Researcher: The target is a DUF559 domain-containing protein from the Terrabacteria group, possibly just one domain of it.

Target sequence: MRRKQNTPTARTMRHDPTNSEEVLWERLRNRKVAGLKFRRQHTIDRFIVDFFCAEAHLVIEVDGLIHDEPNADAERQEILETLGLRVLRFTNEQILKSLKDVVDQITQSTTPPPE

Starting nanobody, numbered sequentially along the chain: QVQLAESGGGLVQPGGSLRLSCSASGGTDDILIMGWYRQAPGKQRELVASIAIGYGGRTNYADSVKGRFTISRDNVEKRVYLEMNNLKPEDTAVYYCNALGESGSYWGQGTQVTVSS

This is the structural model for those sequences.
Amino acid sequence: MRRKQNTPTARTMRHDPTNSEEVLWERLRNRKVAGLKFRRQHTIDRFIVDFFCAEAHLVIEVDGLIHDEPNADAERQEILETLGLRVLRFTNEQILKSLKDVVDQITQSTTPPPE
Amino acid sequence: QVQLAESGGGLVQPGGSLRLSCSASGGTDDILIMGWYRQAPGKQRELVASIAIGYGGRTNYADSVKGRFTISRDNVEKRVYLEMNNLKPEDTAVYYCNALGESGSYWGQGTQVTVSS
């Protein structure tokens, strides 16, 4: 168990989601993407997803490197897709080094396809 | 807990039409998406159509029903409809209403739709 420092440590405040998730959240919050409301850490079924836009039926997951469980991730994605949700996954590196491309892909996924 | 009540299922001939209705009541969870799923015997439950409850009401349809089915909601925002036109035998299934809220997912009991000569 982590040390009882009582001061929020950099590790506690910076757990992996703090770096890349926070960077992406700043681009998604306040309806900055297509005027759409994104939610953070939202519960869907038995899962807590990193970001969720109900209006676009879109889930965004930031993959953690140490928690890649291929079978569990595939089952999670299948369940979310069975609920009619599209799932986009980005690595921490994509978010930190290619944020514009990440936001462009998200924006494209919120746009209905042409007839 | 949010409770869902479905109606409108039945027996219909190929090429016919049905309209399903689902209402959500009870509970304190804010509903974000409502939709219809179906399950035929021996098959997995699959999405038919869903609609976001927020402004704009964006919809999502399974490819197999596009152009034939239309999901809509009334101005109360906690009731949705599925207009099913040009029904085919492969549309035969139990149809379930689903509501996705801020804190949970809720399912109706299902209504049978049978498309048969």

Modeller: All structures and binding effects discussed here are predictions from a model, and none is an experimental finding.

Researcher: The first trial is I53M/G101A in the nanobody. What happens?

Modeller: Computed binding is essentially unchanged, so the starting design remains the running best. Position 53 in CDR2 has no steady target contact as isoleucine or methionine. In CDR3, A101 keeps the hydrogen bond that G101 makes to target H42. That bond uses the binder's backbone, which may explain why it survives the added methyl group.

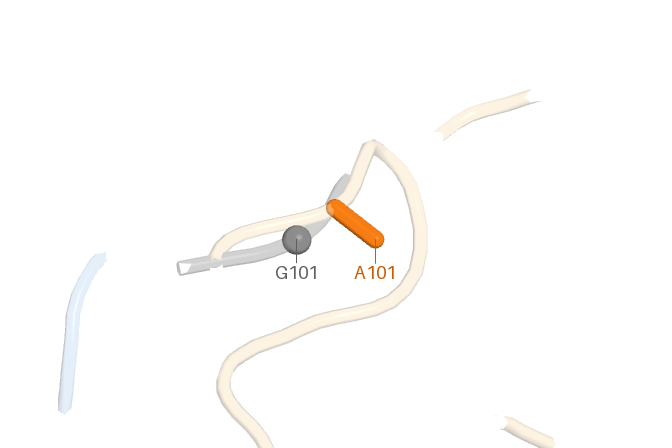
Close-up of G101A with the old side chain gray and the new one orange; target residues are blue in close-ups, but none is near enough to draw here. Dashes in these pictures mark polar contacts in a single prediction; the text goes by what most predictions agree on, which may be fewer bonds.

Researcher: What about R58I, in CDR2?

Modeller: The predicted effect is negative, and the replacement is dropped. R58 rests against target E55 and hydrogen-bonds to the backbone of target T110. An isoleucine side chain cannot make that bond, which may matter in this design, but the model cannot place the variant reliably enough to show the cause.

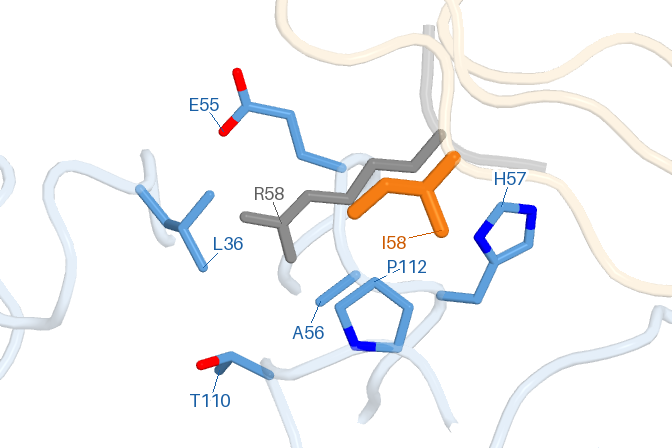
R58I with target L36, E55, H57, T110 and P112.

Researcher: How does I33P/L100S fare?

Modeller: The modelled interface deteriorates sharply, leaving no dependable binding pose. In the running best, I33 in CDR1 sits against target A54 and H57, while L100 in CDR3 lies on target I44 and F52. Proline constrains the backbone, and serine offers little nonpolar surface. Either could be responsible, and neither is kept.

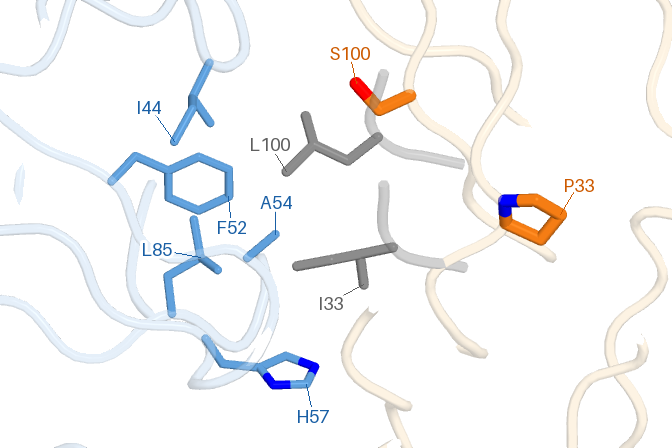
I33P/L100S laid onto the earlier pose, with target I44, F52, A54 and H57.

Researcher: And T59S?

Modeller: Predicted affinity stays about level, and the running best stands. This CDR2 position makes no lasting contact with the target as either residue. Serine retains the hydroxyl and gives up only a methyl group, apparently one the interface does not use.

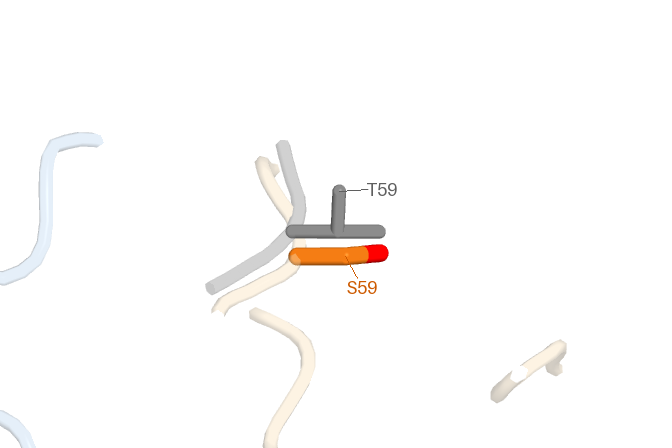
T59S, with no target residue near enough to draw.

Researcher: What does L32I/S50F do?

Modeller: Computed binding goes down steeply, so the pair is set aside. L32 in CDR1 normally nestles against target R39 and A54, and S50 in CDR2 hydrogen-bonds to target H57. Isoleucine branches closer to the backbone than leucine, while phenylalanine puts a bulky ring in place of a small hydroxyl. With the variant's pose uncertain, I cannot divide the blame.

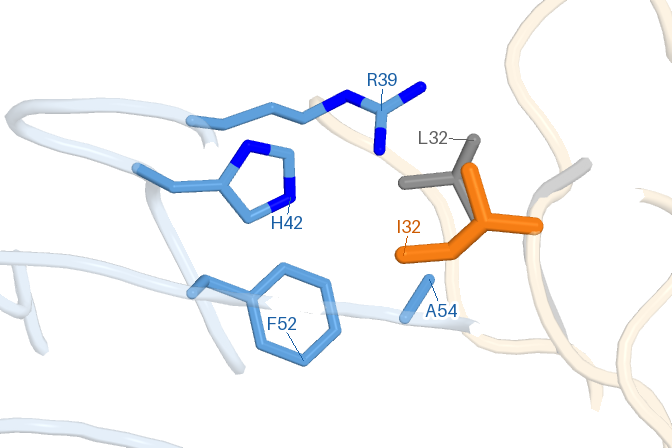
L32I laid onto the earlier pose, with target R39, H42, F52 and A54.

Researcher: What is the prediction for A52N?

Modeller: It is expected to hurt a great deal, and alanine stays. The binder's A52, in CDR2, fits against E55 in a target loop. No reliable pose emerges with asparagine. My inference is that this spot has room for a methyl group but accommodates a larger, polar amide poorly.

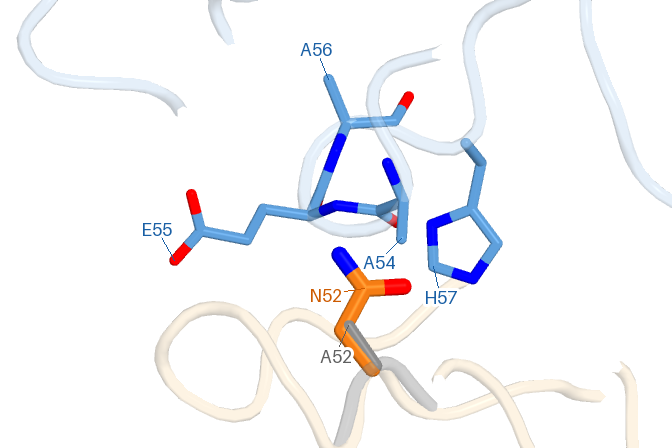
A52N laid onto the earlier pose, with target A54, E55, A56 and H57.

Researcher: Suppose the replacements are L32I/G101S.

Modeller: Predicted affinity is much lower, and both are discarded. The fit of L32 against target R39 and A54 and the backbone bond from G101 to target H42 cannot be confirmed, because the variant has no trustworthy pose. L32I is common to two large losses, which casts suspicion on its shape, but neither trial tests it alone.

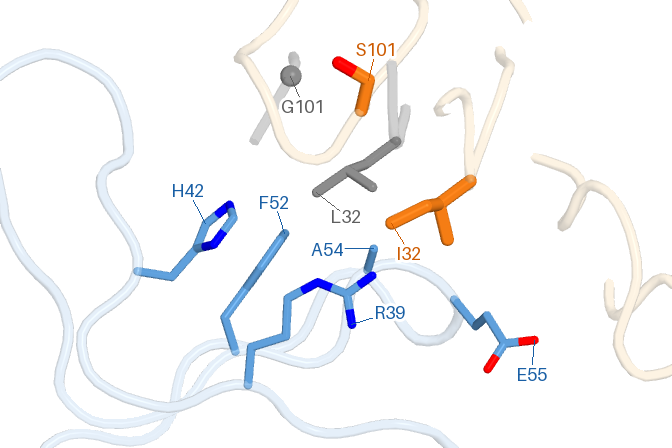
L32I/G101S with target R39, H42, F52 and A54.

Researcher: How about S105I, in CDR3?

Modeller: The modelled interface improves, and this becomes the running best. S105 has no steady hold on the target, whereas I105 packs against target D45. Although aspartate is charged, its carbon atoms can still meet a nonpolar side chain, so the added contact surface plausibly helps. Elsewhere, the backbone of binder Y55 gains a hydrogen bond to target E55, and binder L100 loses touch with target I44.

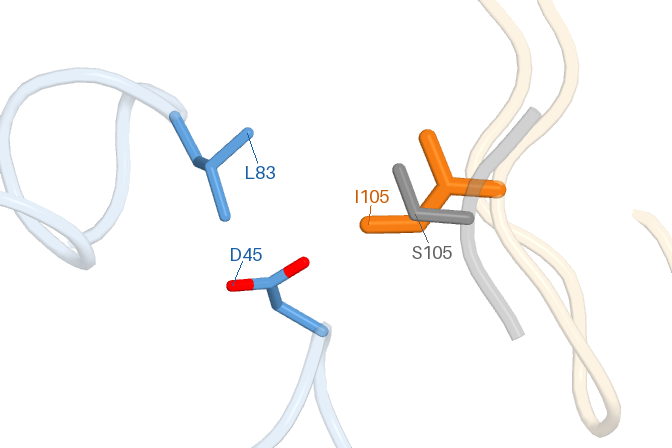
S105I with target D45 and L83.

Researcher: With I105 in place, what does I33R do?

Modeller: The predicted effect is strongly negative, so I33 is retained. Isoleucine supplies a compact nonpolar surface against target A54 and H57. Arginine is long and charged, and probably suits that space badly. This remains an inference, since the model finds no convincing arrangement for the variant.

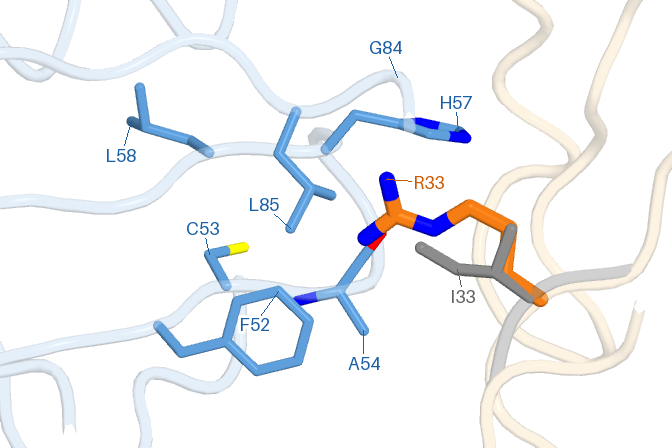
I33R laid onto the earlier pose, with target F52, A54, H57 and L85.

Researcher: And L32K/E102D?

Modeller: Computed binding goes far down, with no credible pose, and the running best is unchanged. Both binder positions meet target R39: L32 through packing that also involves target A54, and E102 in CDR3 through a salt bridge. Lysine could bring a positive charge near that arginine, while aspartate keeps the negative charge but shortens its reach. Their separate effects are unknown.

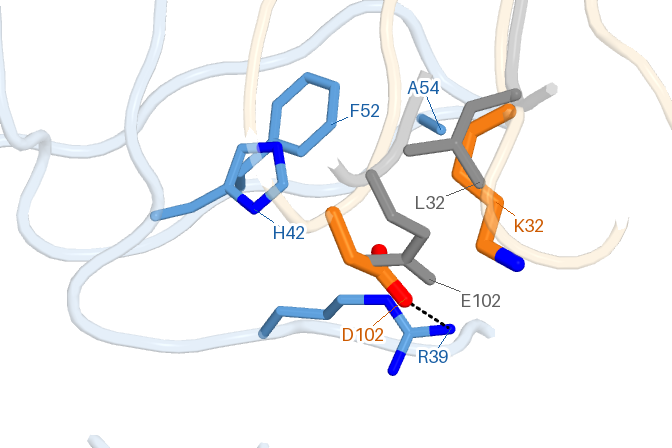
L32K/E102D with target R39, H42, F52 and A54.

Researcher: What comes of G54S/R58E, both in CDR2?

Modeller: Predicted affinity is lower, so neither carries forward. Binder G54 only grazes target E55, and serine makes fuller contact. E58 lies against target E55 and P112 but lacks the bond from R58 to the backbone of target T110. Binder Y55 also loses its backbone bond to target E55. The lost bonds, or placing two acidic residues together, might outweigh the extra packing.

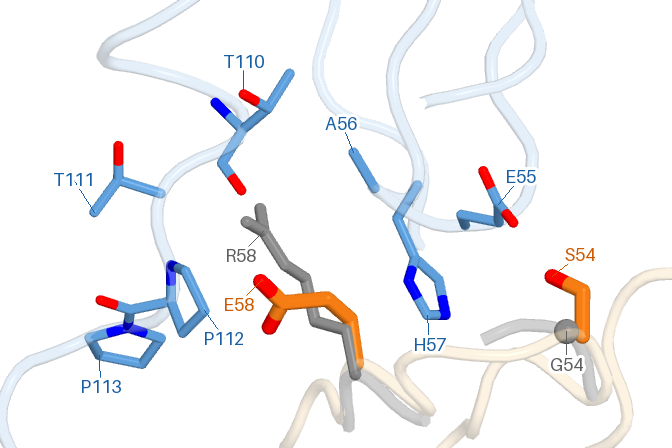
G54S/R58E with target E55, H57, T110 and P112.

Researcher: What happens with Y55G in the same loop?

Modeller: This replacement is expected to help, and it joins I105 in the running best. Binder position 55 hydrogen-bonds to target E55 through its backbone both before and after, so the aromatic ring is unnecessary for that bond. The contacts do not explain the gain itself.

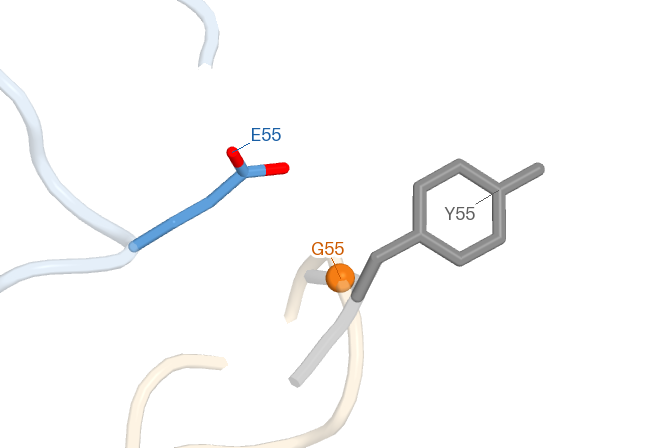
Y55G with target E55.

Researcher: How does I105L compare?

Modeller: The predicted effect is neutral, and isoleucine stays. In the running best, I105 now touches both target D45 and the helix residue L83, and leucine does likewise. The variant adds packing between binder R58 and target A56, and between binder E102 and target R39, without a net benefit. Position 105 seems to accept either branched nonpolar shape.

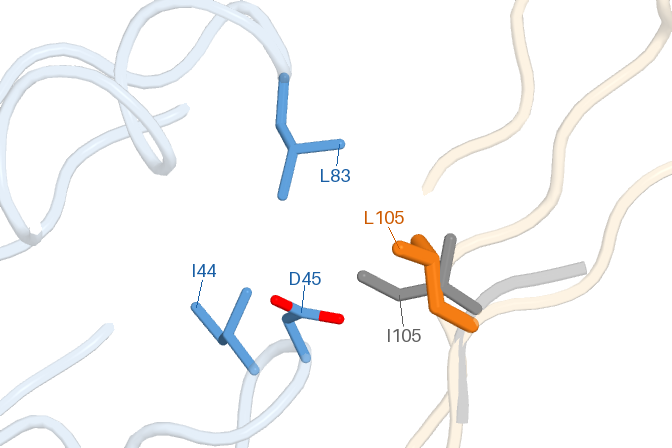
I105L with target I44, D45 and L83.

Researcher: And E102Y?

Modeller: The modelled interface deteriorates, so glutamate is kept. Y102 hydrogen-bonds to target R39 and leans on both it and target H42, but a neutral tyrosine cannot preserve the salt bridge. Binder L32 also loses its contacts with target R39 and A54. The ring's contacts apparently do not make up for the missing charge pair and the disturbed packing nearby.

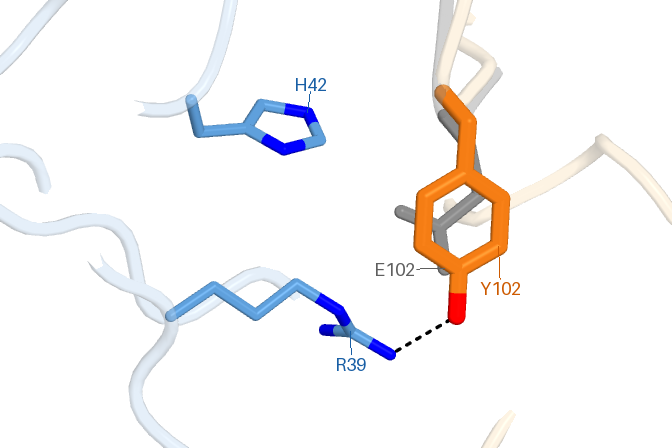
E102Y with target R39 and H42.

Researcher: What does the model give for I105G?

Modeller: Computed binding drops heavily, and the replacement is rejected. Glycine has no side chain to lay against target D45 and L83, and the position loses steady contact. Together with the serine and leucine results, this suggests that nonpolar bulk matters here. Glycine may also make CDR3 more flexible.

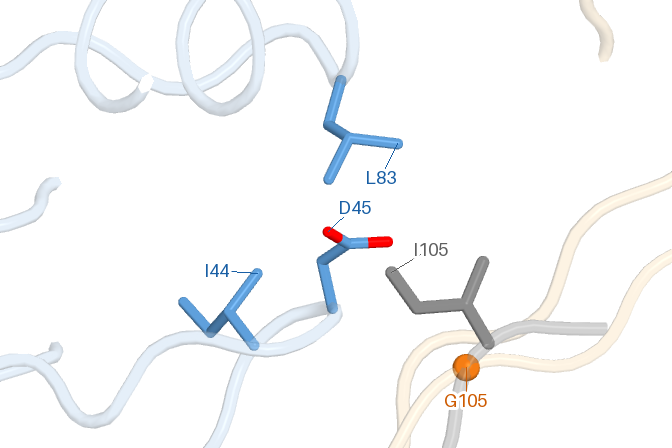
I105G with target I44, D45 and L83.

Researcher: What about G55R?

Modeller: Predicted affinity is much the same, so G55 remains. The backbone bond to target E55 persists. The new arginine also lies against target R31, bringing two positive charges close, and packing and repulsion may roughly cancel. Since this large residue matches glycine, small size alone cannot explain glycine's advantage over tyrosine.

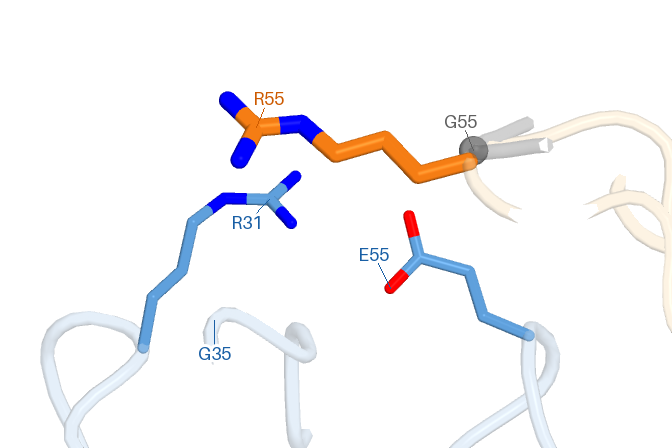
G55R with target R31, G35 and E55.

Researcher: How does R58P turn out?

Modeller: It is expected to hurt severely and is not adopted. In the running best, R58 lies along target L36 and P112 and bonds to the backbone of target T110. Proline merely brushes target E55 and H57. Its short reach and rigid backbone probably cost more than is recovered by a new contact between binder L32 and target F52.

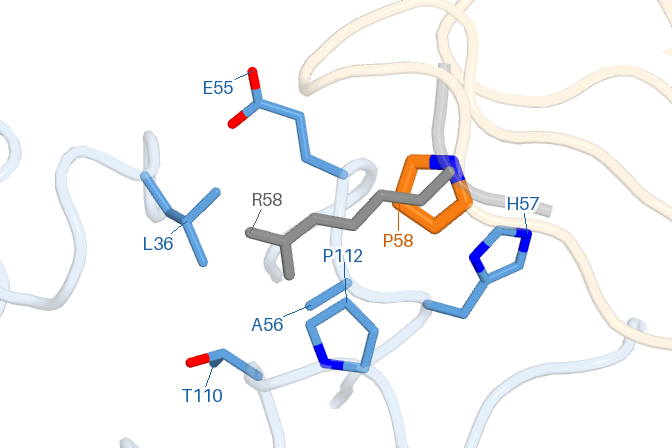
R58P with target L36, E55, H57, T110 and P112.

Researcher: And I53F/R58I?

Modeller: Computed binding goes up, making this pair part of the running best. F53, like I53, has no steady target contact. I58 gives up arginine's contact with target L36 and its bond to target T110, but packs against target H57 and P112, whose rings can suit a nonpolar side chain. Binder E102 also gains packing against target R39.

Researcher: Why does that differ from R58I alone?

Modeller: The earlier design lacked F53, G55 and I105, and any of them might change how CDR2 settles. Neither replacement in this pair can take the credit by itself, but the hydrogen bond to target T110 appears dispensable in this setting.

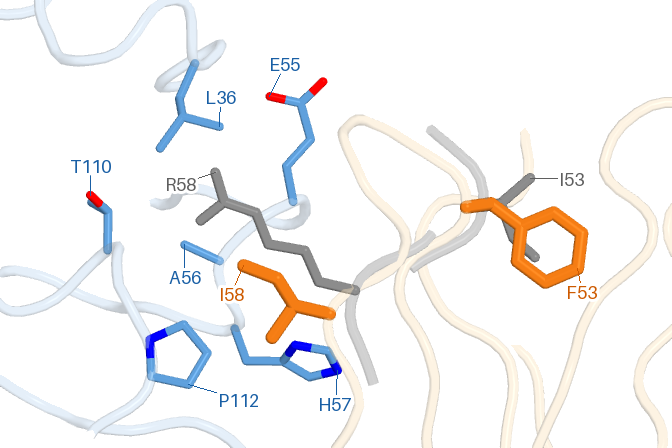
I53F/R58I with target L36, H57, T110 and P112.

Researcher: What does D30S do?

Modeller: The predicted effect is negligible, and D30 stays. Neither aspartate nor serine at this CDR1 position engages the target steadily, so removing the negative charge seems to matter little.

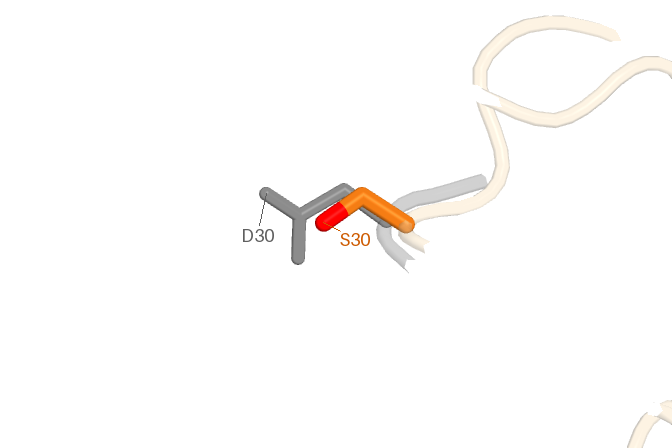
D30S, with no target residue near enough to draw.

Researcher: Which design is best overall?

Modeller: The one carrying I53F/Y55G/R58I/S105I. Its predicted affinity is much higher than that of the start, though confidence in the modelled interface is only moderate.

Its sequence is: QVQLAESGGGLVQPGGSLRLSCSASGGTDDILIMGWYRQAPGKQRELVASIAFGGGGITNYADSVKGRFTISRDNVEKRVYLEMNNLKPEDTAVYYCNALGESGIYWGQGTQVTVSS

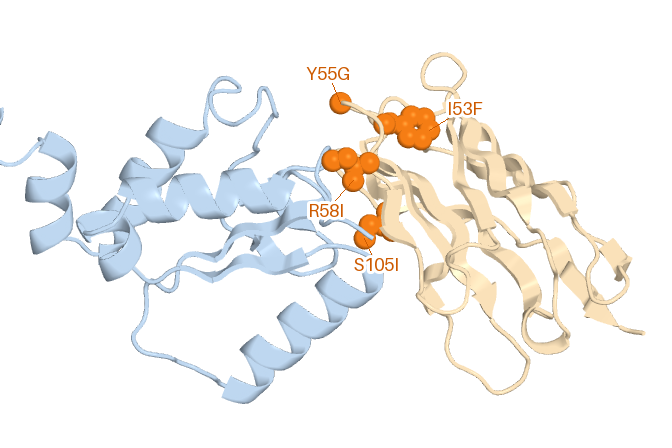
The whole final complex, with the target pale blue, the binder pale orange and side chains that differ from the start as orange spheres.

Researcher: So what does this target want from a binder?

Modeller: The predictions favor nonpolar packing supported by well-placed polar contacts. In CDR1, they favor keeping L32 against target R39 and A54, and I33 against target A54 and H57. In CDR3, they favor isoleucine or leucine at 105 beside target D45, and glutamate at 102 to pair with target R39. Binder L100 also stays on target F52, although it is never varied alone.

In CDR2, they favor a small A52 against target E55, and glycine or arginine at 55, where the backbone bonds to that same glutamate. I58 suits target H57 and P112 alongside F53, G55 and I105, but is unfavorable in the starting design. The best design also retains hydrogen bonds from binder S50 to target H57 and from framework N60 to the backbone of target G84, whose individual value is untested.

The clearest replacements to avoid, each predicted to hurt on its own, are I33R, A52N, R58P, E102Y and I105G. Changes at binder position 32 also warrant caution, although their large computed losses all come in pairs. Serine at binder position 30 or 59, where there is no steady contact, offers no predicted gain.